The site on this DUF4325 domain-containing protein from Bacillales posed a mixed chemical problem. Backbone groups and serine hydroxyls, which need hydrogen-bond partners once water is displaced, lay beside a small nonpolar patch and several charged side chains. All structures and changes in binding described here were computed, with none measured in the laboratory.

The target sequence was: MKNNFELEIDNTVTKLAGNPLGKKIYQSQVLKEIDYEKEIMIVFPDRIDTIASSFIQGFFEDMVSKIGVNGIVSQVTIKSSIPDIKDLIVKNLI

The starting design, a 65-residue minibinder, was: MRKISKEEAKELVREYVRKNPEKLKKNPAETADEIMREAEKVYGSDLEILLLINKRISEVLREYP

Modelled complex:
Amino acid sequence: MKNNFELEIDNTVTKLAGNPLGKKIYQSQVLKEIDYEKEIMIVFPDRIDTIASSFIQGFFEDMVSKIGVNGIVSQVTIKSSIPDIKDLIVKNLI
Amino acid sequence: MRKISKEEAKELVREYVRKNPEKLKKNPAETADEIMREAEKVYGSDLEILLLINKRISEVLREYP
Repeated sequence: MKNNFELEIDNTVTKLAGNPLGKKIYQSQVLKEIDYEKEIMIVFPDRIDTIASSFIQGFFEDMVSKIGVNGIVSQVTIKSSIPDIKDLIVKNLI
Repeated sequence: MRKISKEEAKELVREYVRKNPEKLKKNPAETADEIMREAEKVYGSDLEILLLINKRISEVLREYP
């Protein structure tokens, strides 16, 4: 039913970087509520114009361990103002 | 526990950019990641400090089109 994660990020932040930051946002806002048997929606605020490789790796690490990169391709929708965001994310997880 | 000021965090970011100007032009995302890794070496994984530095990255990189 609920599997839509609208990430809460400080209003002054437009660039997400760093593996520890990615892990902590996932742990604090996604981990306890996510249901891997359903479609998953992850929403980045429109003001975020850059999501760096280490952030991606930290944020999606647990997700990869549970459903794999193939599961992210098939079950996860990512909403962002960044063009081709899912391709960017997948490339940084291989 | 040592806190850092906004000005100290901003100067840390500017110092990295100053030393590596070609990286910023070529790959801003990688530059942001490297700054965060350098900050982690100095301040550890203190989320409050890392978030403060990440905020300054957004601010400083906006100055370099």

The binder's third helix faced the target around Gly18 and Ser54, while its fourth ran along the loop from Asp10 to Lys15 and the helix bearing Pro20, Leu21 and Lys24. Each candidate was made from the running best and compared with it.

The first candidate, S45D, changed a binder loop serine that had no lasting contact with the target. Predicted binding was preserved, and the starting design remained the running best. Asp45 lay against the target's Lys24, forming a salt bridge and a backbone hydrogen bond, and other binder residues gained contact with the target's Pro20 and Leu21. The cost of stripping water from the charges may have offset these gains.

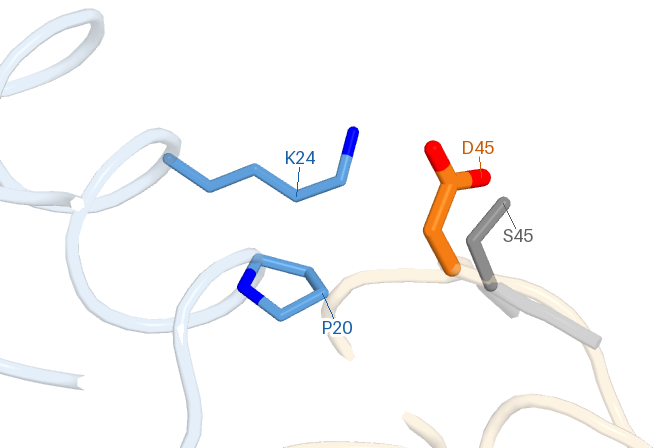
S45D is shown near the target's Pro20 and Lys24, with the old side chain gray, the new one orange and target residues blue. The close-ups each come from a single predicted structure, whose polar contacts are dashed; the description keeps to bonds found in a majority of the models.

D33E lengthened an aspartate in the binder's third helix. Asp33 had hydrogen-bonded to the target's backbone at Gly18, Ser53 and Ser54 and to the Ser54 hydroxyl, while resting against Ala52 and Ser54. This variant was predicted to be a weaker binder and was dropped. Glu33 bonded to both serines but lost the backbone bonds to Gly18 and Ser53, and the binder's Arg37 let go of Ser54. The extra methylene probably pushed the carboxylate out of register.

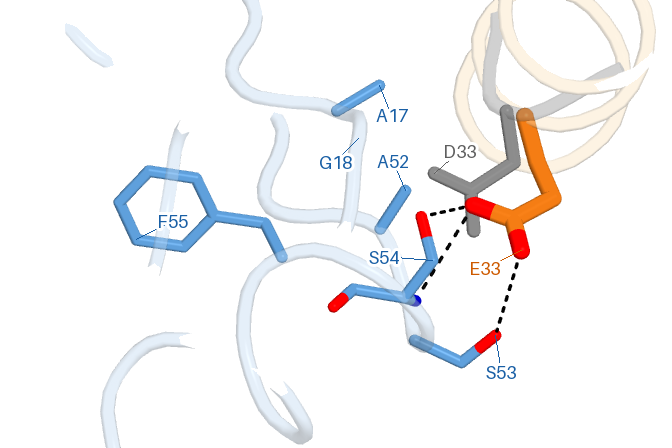
D33E is shown with the target's Gly18, Ala52, Ser53 and Ser54.

L47G/K55Y altered the binder's fourth helix, where Leu47 had leaned on the target's Lys24 and Lys55 had formed a salt bridge with its Asp10. In the model, the pair appeared to compromise binding and was not kept. Gly47 hardly reached Lys24, and Tyr55 lay against the target's Asp10 and Val13 without pairing charges. Lost packing, the missing salt bridge or glycine's poor helix propensity could each have contributed.

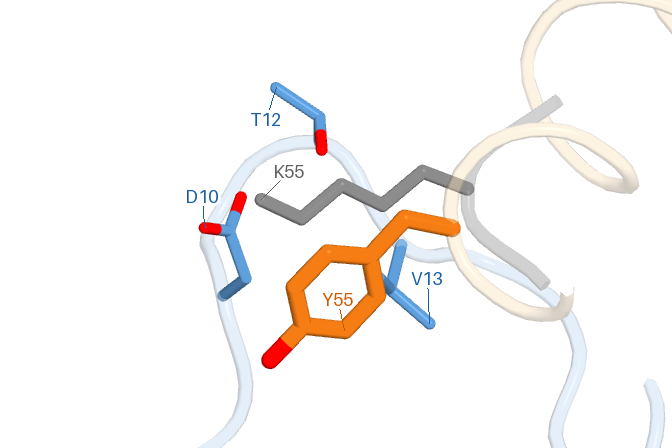
K55Y is shown beside the target's Asp10, Thr12 and Val13.

D33P put proline in place of the binder aspartate that linked the target's Gly18, Ser53 and Ser54. Predicted binding was severely impaired, and Asp33 stayed. The model could not place this candidate on the target with confidence. Proline's side chain cannot form hydrogen bonds and tends to distort a helix, so both local chemistry and shape may have suffered.

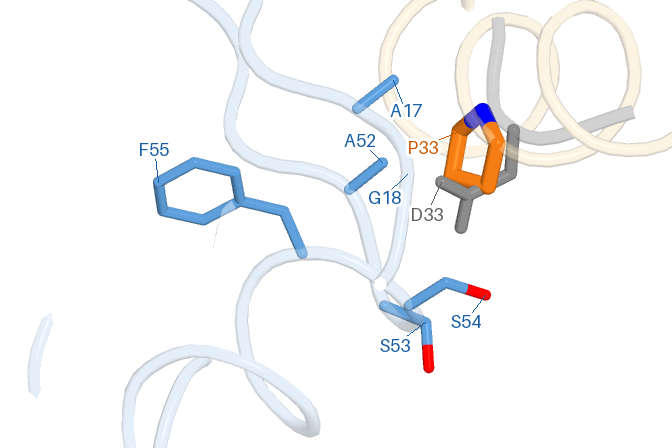
D33P is laid onto the earlier design's pose, near the target's Gly18, Ser53 and Ser54.

R56Q/L61F changed the binder's Arg56, which had no regular partner on the target, and Leu61, which rested on the target's Lys15. The variant was a stronger binder by prediction and became the running best. Gln56 stayed clear of the target, Phe61 kept the Lys15 contact, and the binder's Leu50 gained contact with the target's Leu21 and Lys24. An aromatic ring may have covered the lysine's hydrocarbon stem better, although neither mutation was tested alone.

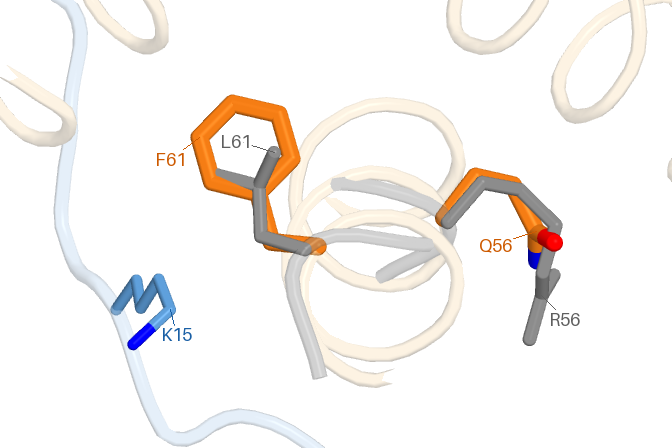
R56Q/L61F is shown with the target's Lys15.

L47I replaced the binder leucine beside the target's Lys24 with its isomer. The mutation appeared to boost computed binding and was carried forward. Ile47 touched the target's Pro20 as well as Lys24, while the binder's Leu50 gave up its recent contacts with Leu21 and Lys24. Branching closer to the backbone probably gave a better fit against the proline ring.

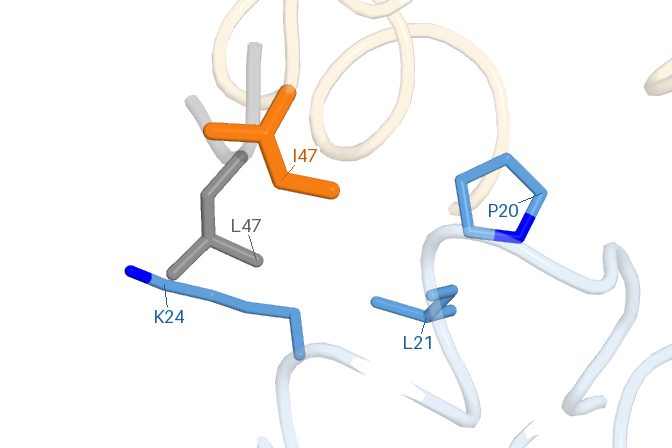
L47I is shown beside the target's Pro20, Leu21 and Lys24.

L51I made the same exchange at a binder leucine that sat against the target's Leu21. Predicted binding was improved, and this candidate became the running best. Ile51 only grazed Leu21, so the contacts did not explain the gain.

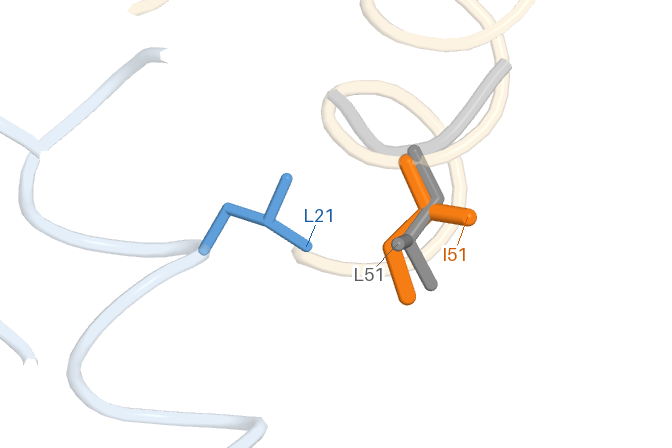
L51I is shown next to the target's Leu21.

D33S/F61W shortened the binder residue bonded to the target's Gly18, Ser53 and Ser54, and enlarged the ring on its Lys15. The variant was modelled as a weaker binder and set aside. Ser33 kept only a bond to the Ser54 side chain, which the binder's Arg37 released, while Trp61 remained on Lys15. The binder's Ile51 gained packing with the target's Leu21, and its Ser58 a bond to Thr14. The thinner network at position 33 plausibly outweighed these additions, though tryptophan may have shared the blame.

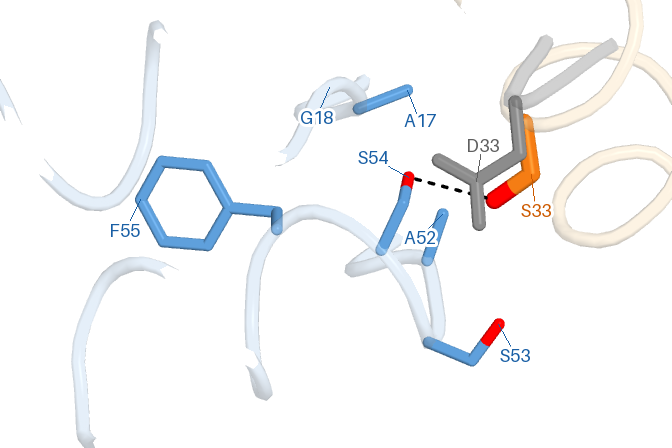
D33S is shown among the target's Gly18, Ala52, Ser53 and Ser54.

N20H changed a binder loop asparagine with no sustained target contact. In the calculation it appeared to be neutral, and it was not adopted. His20 found no partner on the target either, which probably explained the indifference.

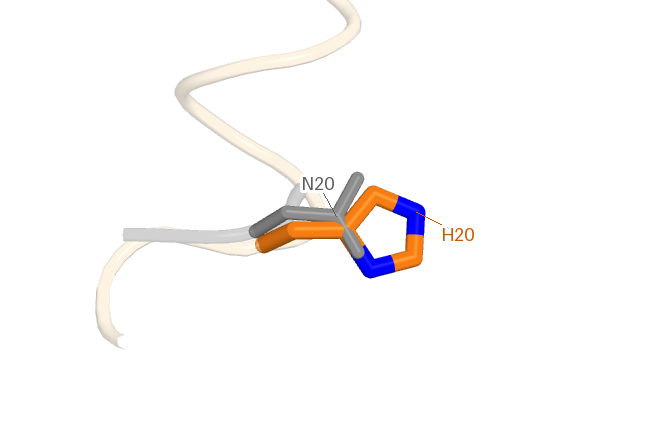
N20H is shown on the binder, with no target residue near enough to draw.

L24V trimmed a leucine in the binder's second helix that lay outside the interface. Predicted binding was preserved, and the running best was unchanged. Val24 likewise did not engage the target, and the smaller nonpolar side chain was apparently tolerated.

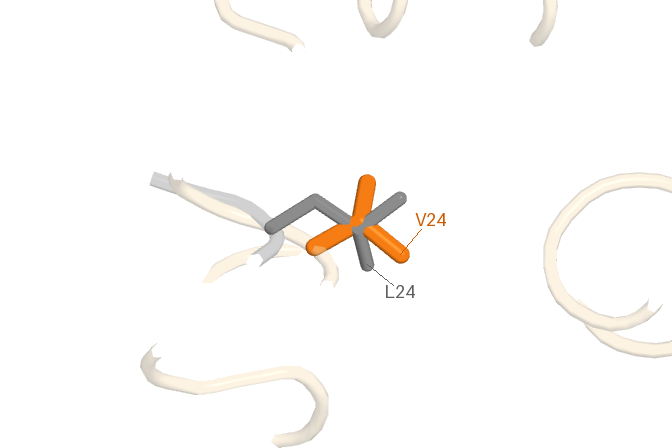
L24V is shown on the binder, with the target too distant to appear.

D33I placed a branched hydrocarbon where the binder's carboxylate had met the target's Gly18, Ser53 and Ser54. This variant was predicted to be a far weaker binder and was discarded. No reliable bound arrangement emerged. Isoleucine would presumably have covered the target's polar groups without replacing their hydrogen bonds.

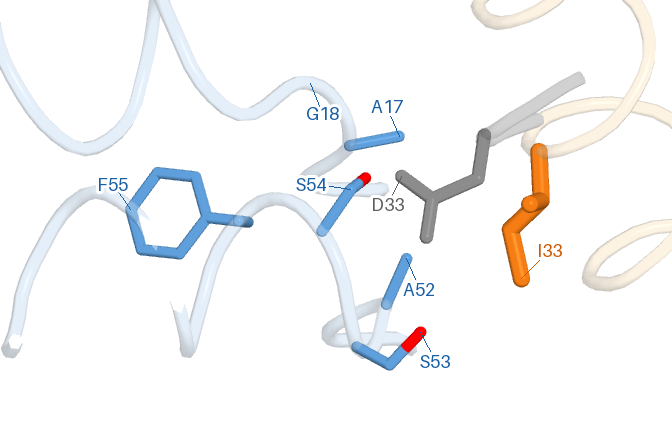
D33I is shown with the target's Ala17, Gly18 and Ala52 through Phe55.

D33H/R37A/N54S/R62K changed the binder's Asp33 together with Arg37, which shared its target partner Ser54. On the fourth helix, the binder's Asn54 had bonded to the target's backbone at Lys15 and Ala17 and touched Leu21, while Arg62 had only brushed Thr12 and Thr14. The set appeared to compromise predicted binding severely and was rejected. Its placement was too uncertain to assign contacts. Disturbing hydrogen bonds on both helices was a likely cause, but no mutation could be singled out.

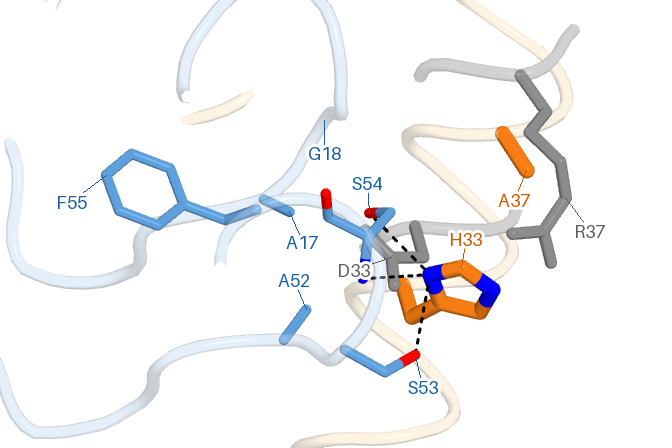
D33H/R37A is shown near the target's Gly18, Ser53 and Ser54.

I47E/L50K introduced charges at the binder's Ile47, which touched the target's Pro20 and Lys24, and Leu50, which also touched Pro20. Computed binding was greatly impaired, and neither mutation was kept. Glu47 lay against Lys24 without forming a salt bridge and lost Pro20, as did the binder's Glu40. Lys50 remained on the proline. That nonpolar ring probably offered charged groups little in return for the water they shed.

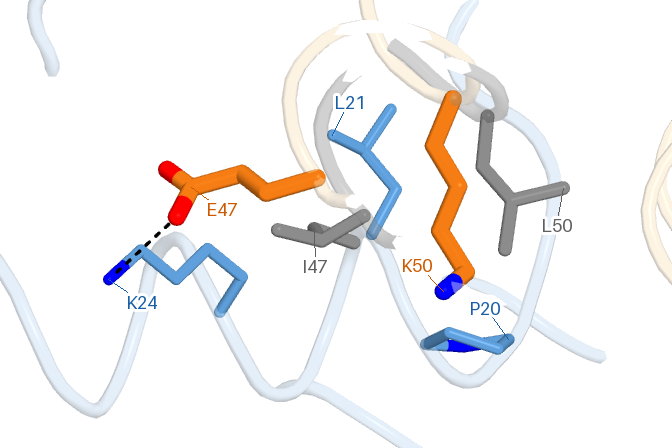
I47E/L50K is shown beside the target's Pro20, Leu21 and Lys24.

D33V/E40Q/K55N/S58N replaced the binder's Asp33 at the target's serines, Glu40 on Pro20, and Lys55 on Asp10 and Val13. The binder's Ser58 had also touched Val13 and bonded to the target's backbone at Thr14 and Lys15. The variant was a much weaker binder by prediction and was dropped. The model settled on no trustworthy complex. Valine could not have reproduced the aspartate's hydrogen bonds, nor asparagine the lysine's salt bridge, though their separate costs were unknown.

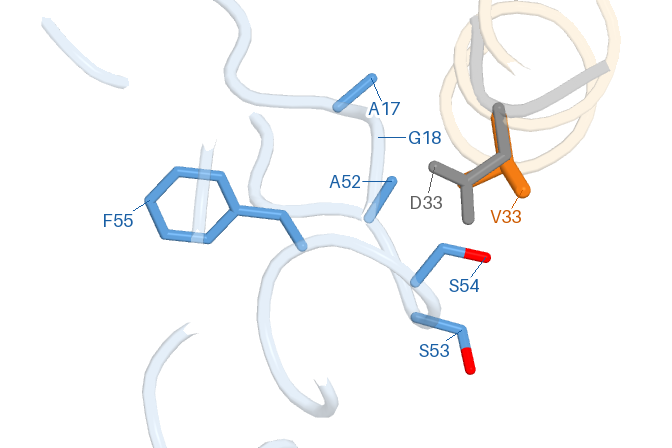
D33V is laid onto the earlier design's pose, beside the target's Gly18, Ser53 and Ser54.

L12F/K25R/K41R/S45L changed a residue in each of the binder's first three helices and one in a loop, none in persistent contact with the target. The combination appeared to boost modelled binding and became the running best. Only Leu45 engaged the target, settling against Pro20. Added nonpolar cover there was a plausible reason, but indirect effects of the other mutations could not be excluded.

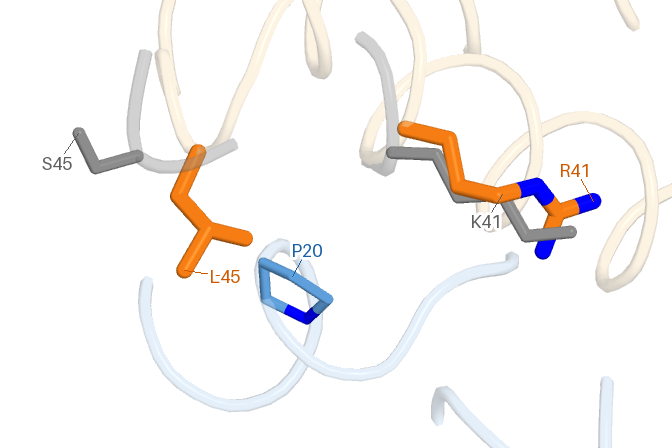
K41R/S45L is shown with the target's Pro20.

D33N/R37D/L50W/R62T altered the binder's Asp33 and Arg37, both bonded to the target's Ser54, along with Leu50 on Pro20 and Arg62 at the fringe of Thr12 and Thr14. Predicted binding was severely impaired, and the running best stood. Asn33 bonded to both serines but missed the backbone of Gly18 and Ser53. Asp37 and Thr62 had no stable partners, while Trp50 touched the target's Gly18 and Pro20. The binder's Ala29 and Glu40 came away from Ala52 and Pro20, respectively. A weakened polar network and the bulk of tryptophan may both have unseated the third helix.

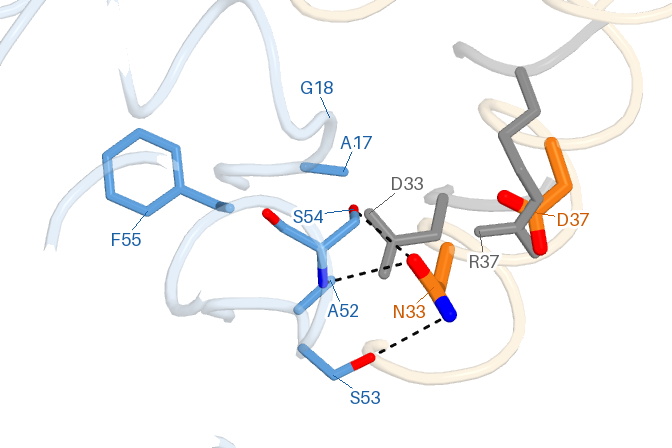
D33N/R37D is shown with the target's Gly18, Ala52, Ser53 and Ser54.

The best design overall carried L12F/K25R/K41R/S45L/L47I/L51I/R56Q/L61F. It was predicted to bind far better than the starting design, and its interface was modelled with confidence.

Its sequence was: MRKISKEEAKEFVREYVRKNPEKLRKNPAETADEIMREAERVYGLDIEILILINKQISEVFREYP

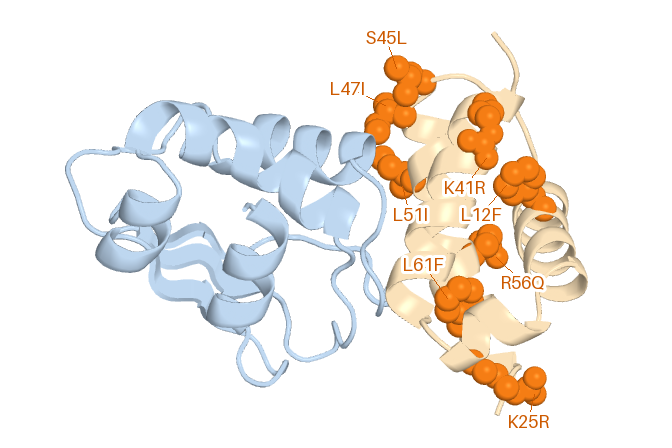
The final complex is shown with the target pale blue, the binder pale orange and side chains that differ from the start as orange spheres.

Above all, the predictions favored aspartate at binder position 33, whose short carboxylate reached the target's Gly18, Ser53 and Ser54. Every candidate that replaced it fared worse, even with glutamate alone. Around it, the best design retained Ala29 and Met36 for packing and Arg37 for a bond to the target's Ser54. Along the target's loop, it kept the binder's Asn54 and Ser58 as backbone partners and Lys55 opposite Asp10, although these three were only changed in combinations.

Around the target's Pro20, Leu21 and Lys24, the predictions favored aliphatic binder side chains: isoleucine at 47 and 51, each supported by a single mutation, and, less certainly, leucine at 45 and 50. Phenylalanine at 61, against the target's Lys15, belonged to a favored pair. The changes to avoid were replacing Asp33, especially with proline or a branched hydrocarbon, charging positions 47 and 50 together, and giving up both the side chain at 47 and the salt bridge at 55.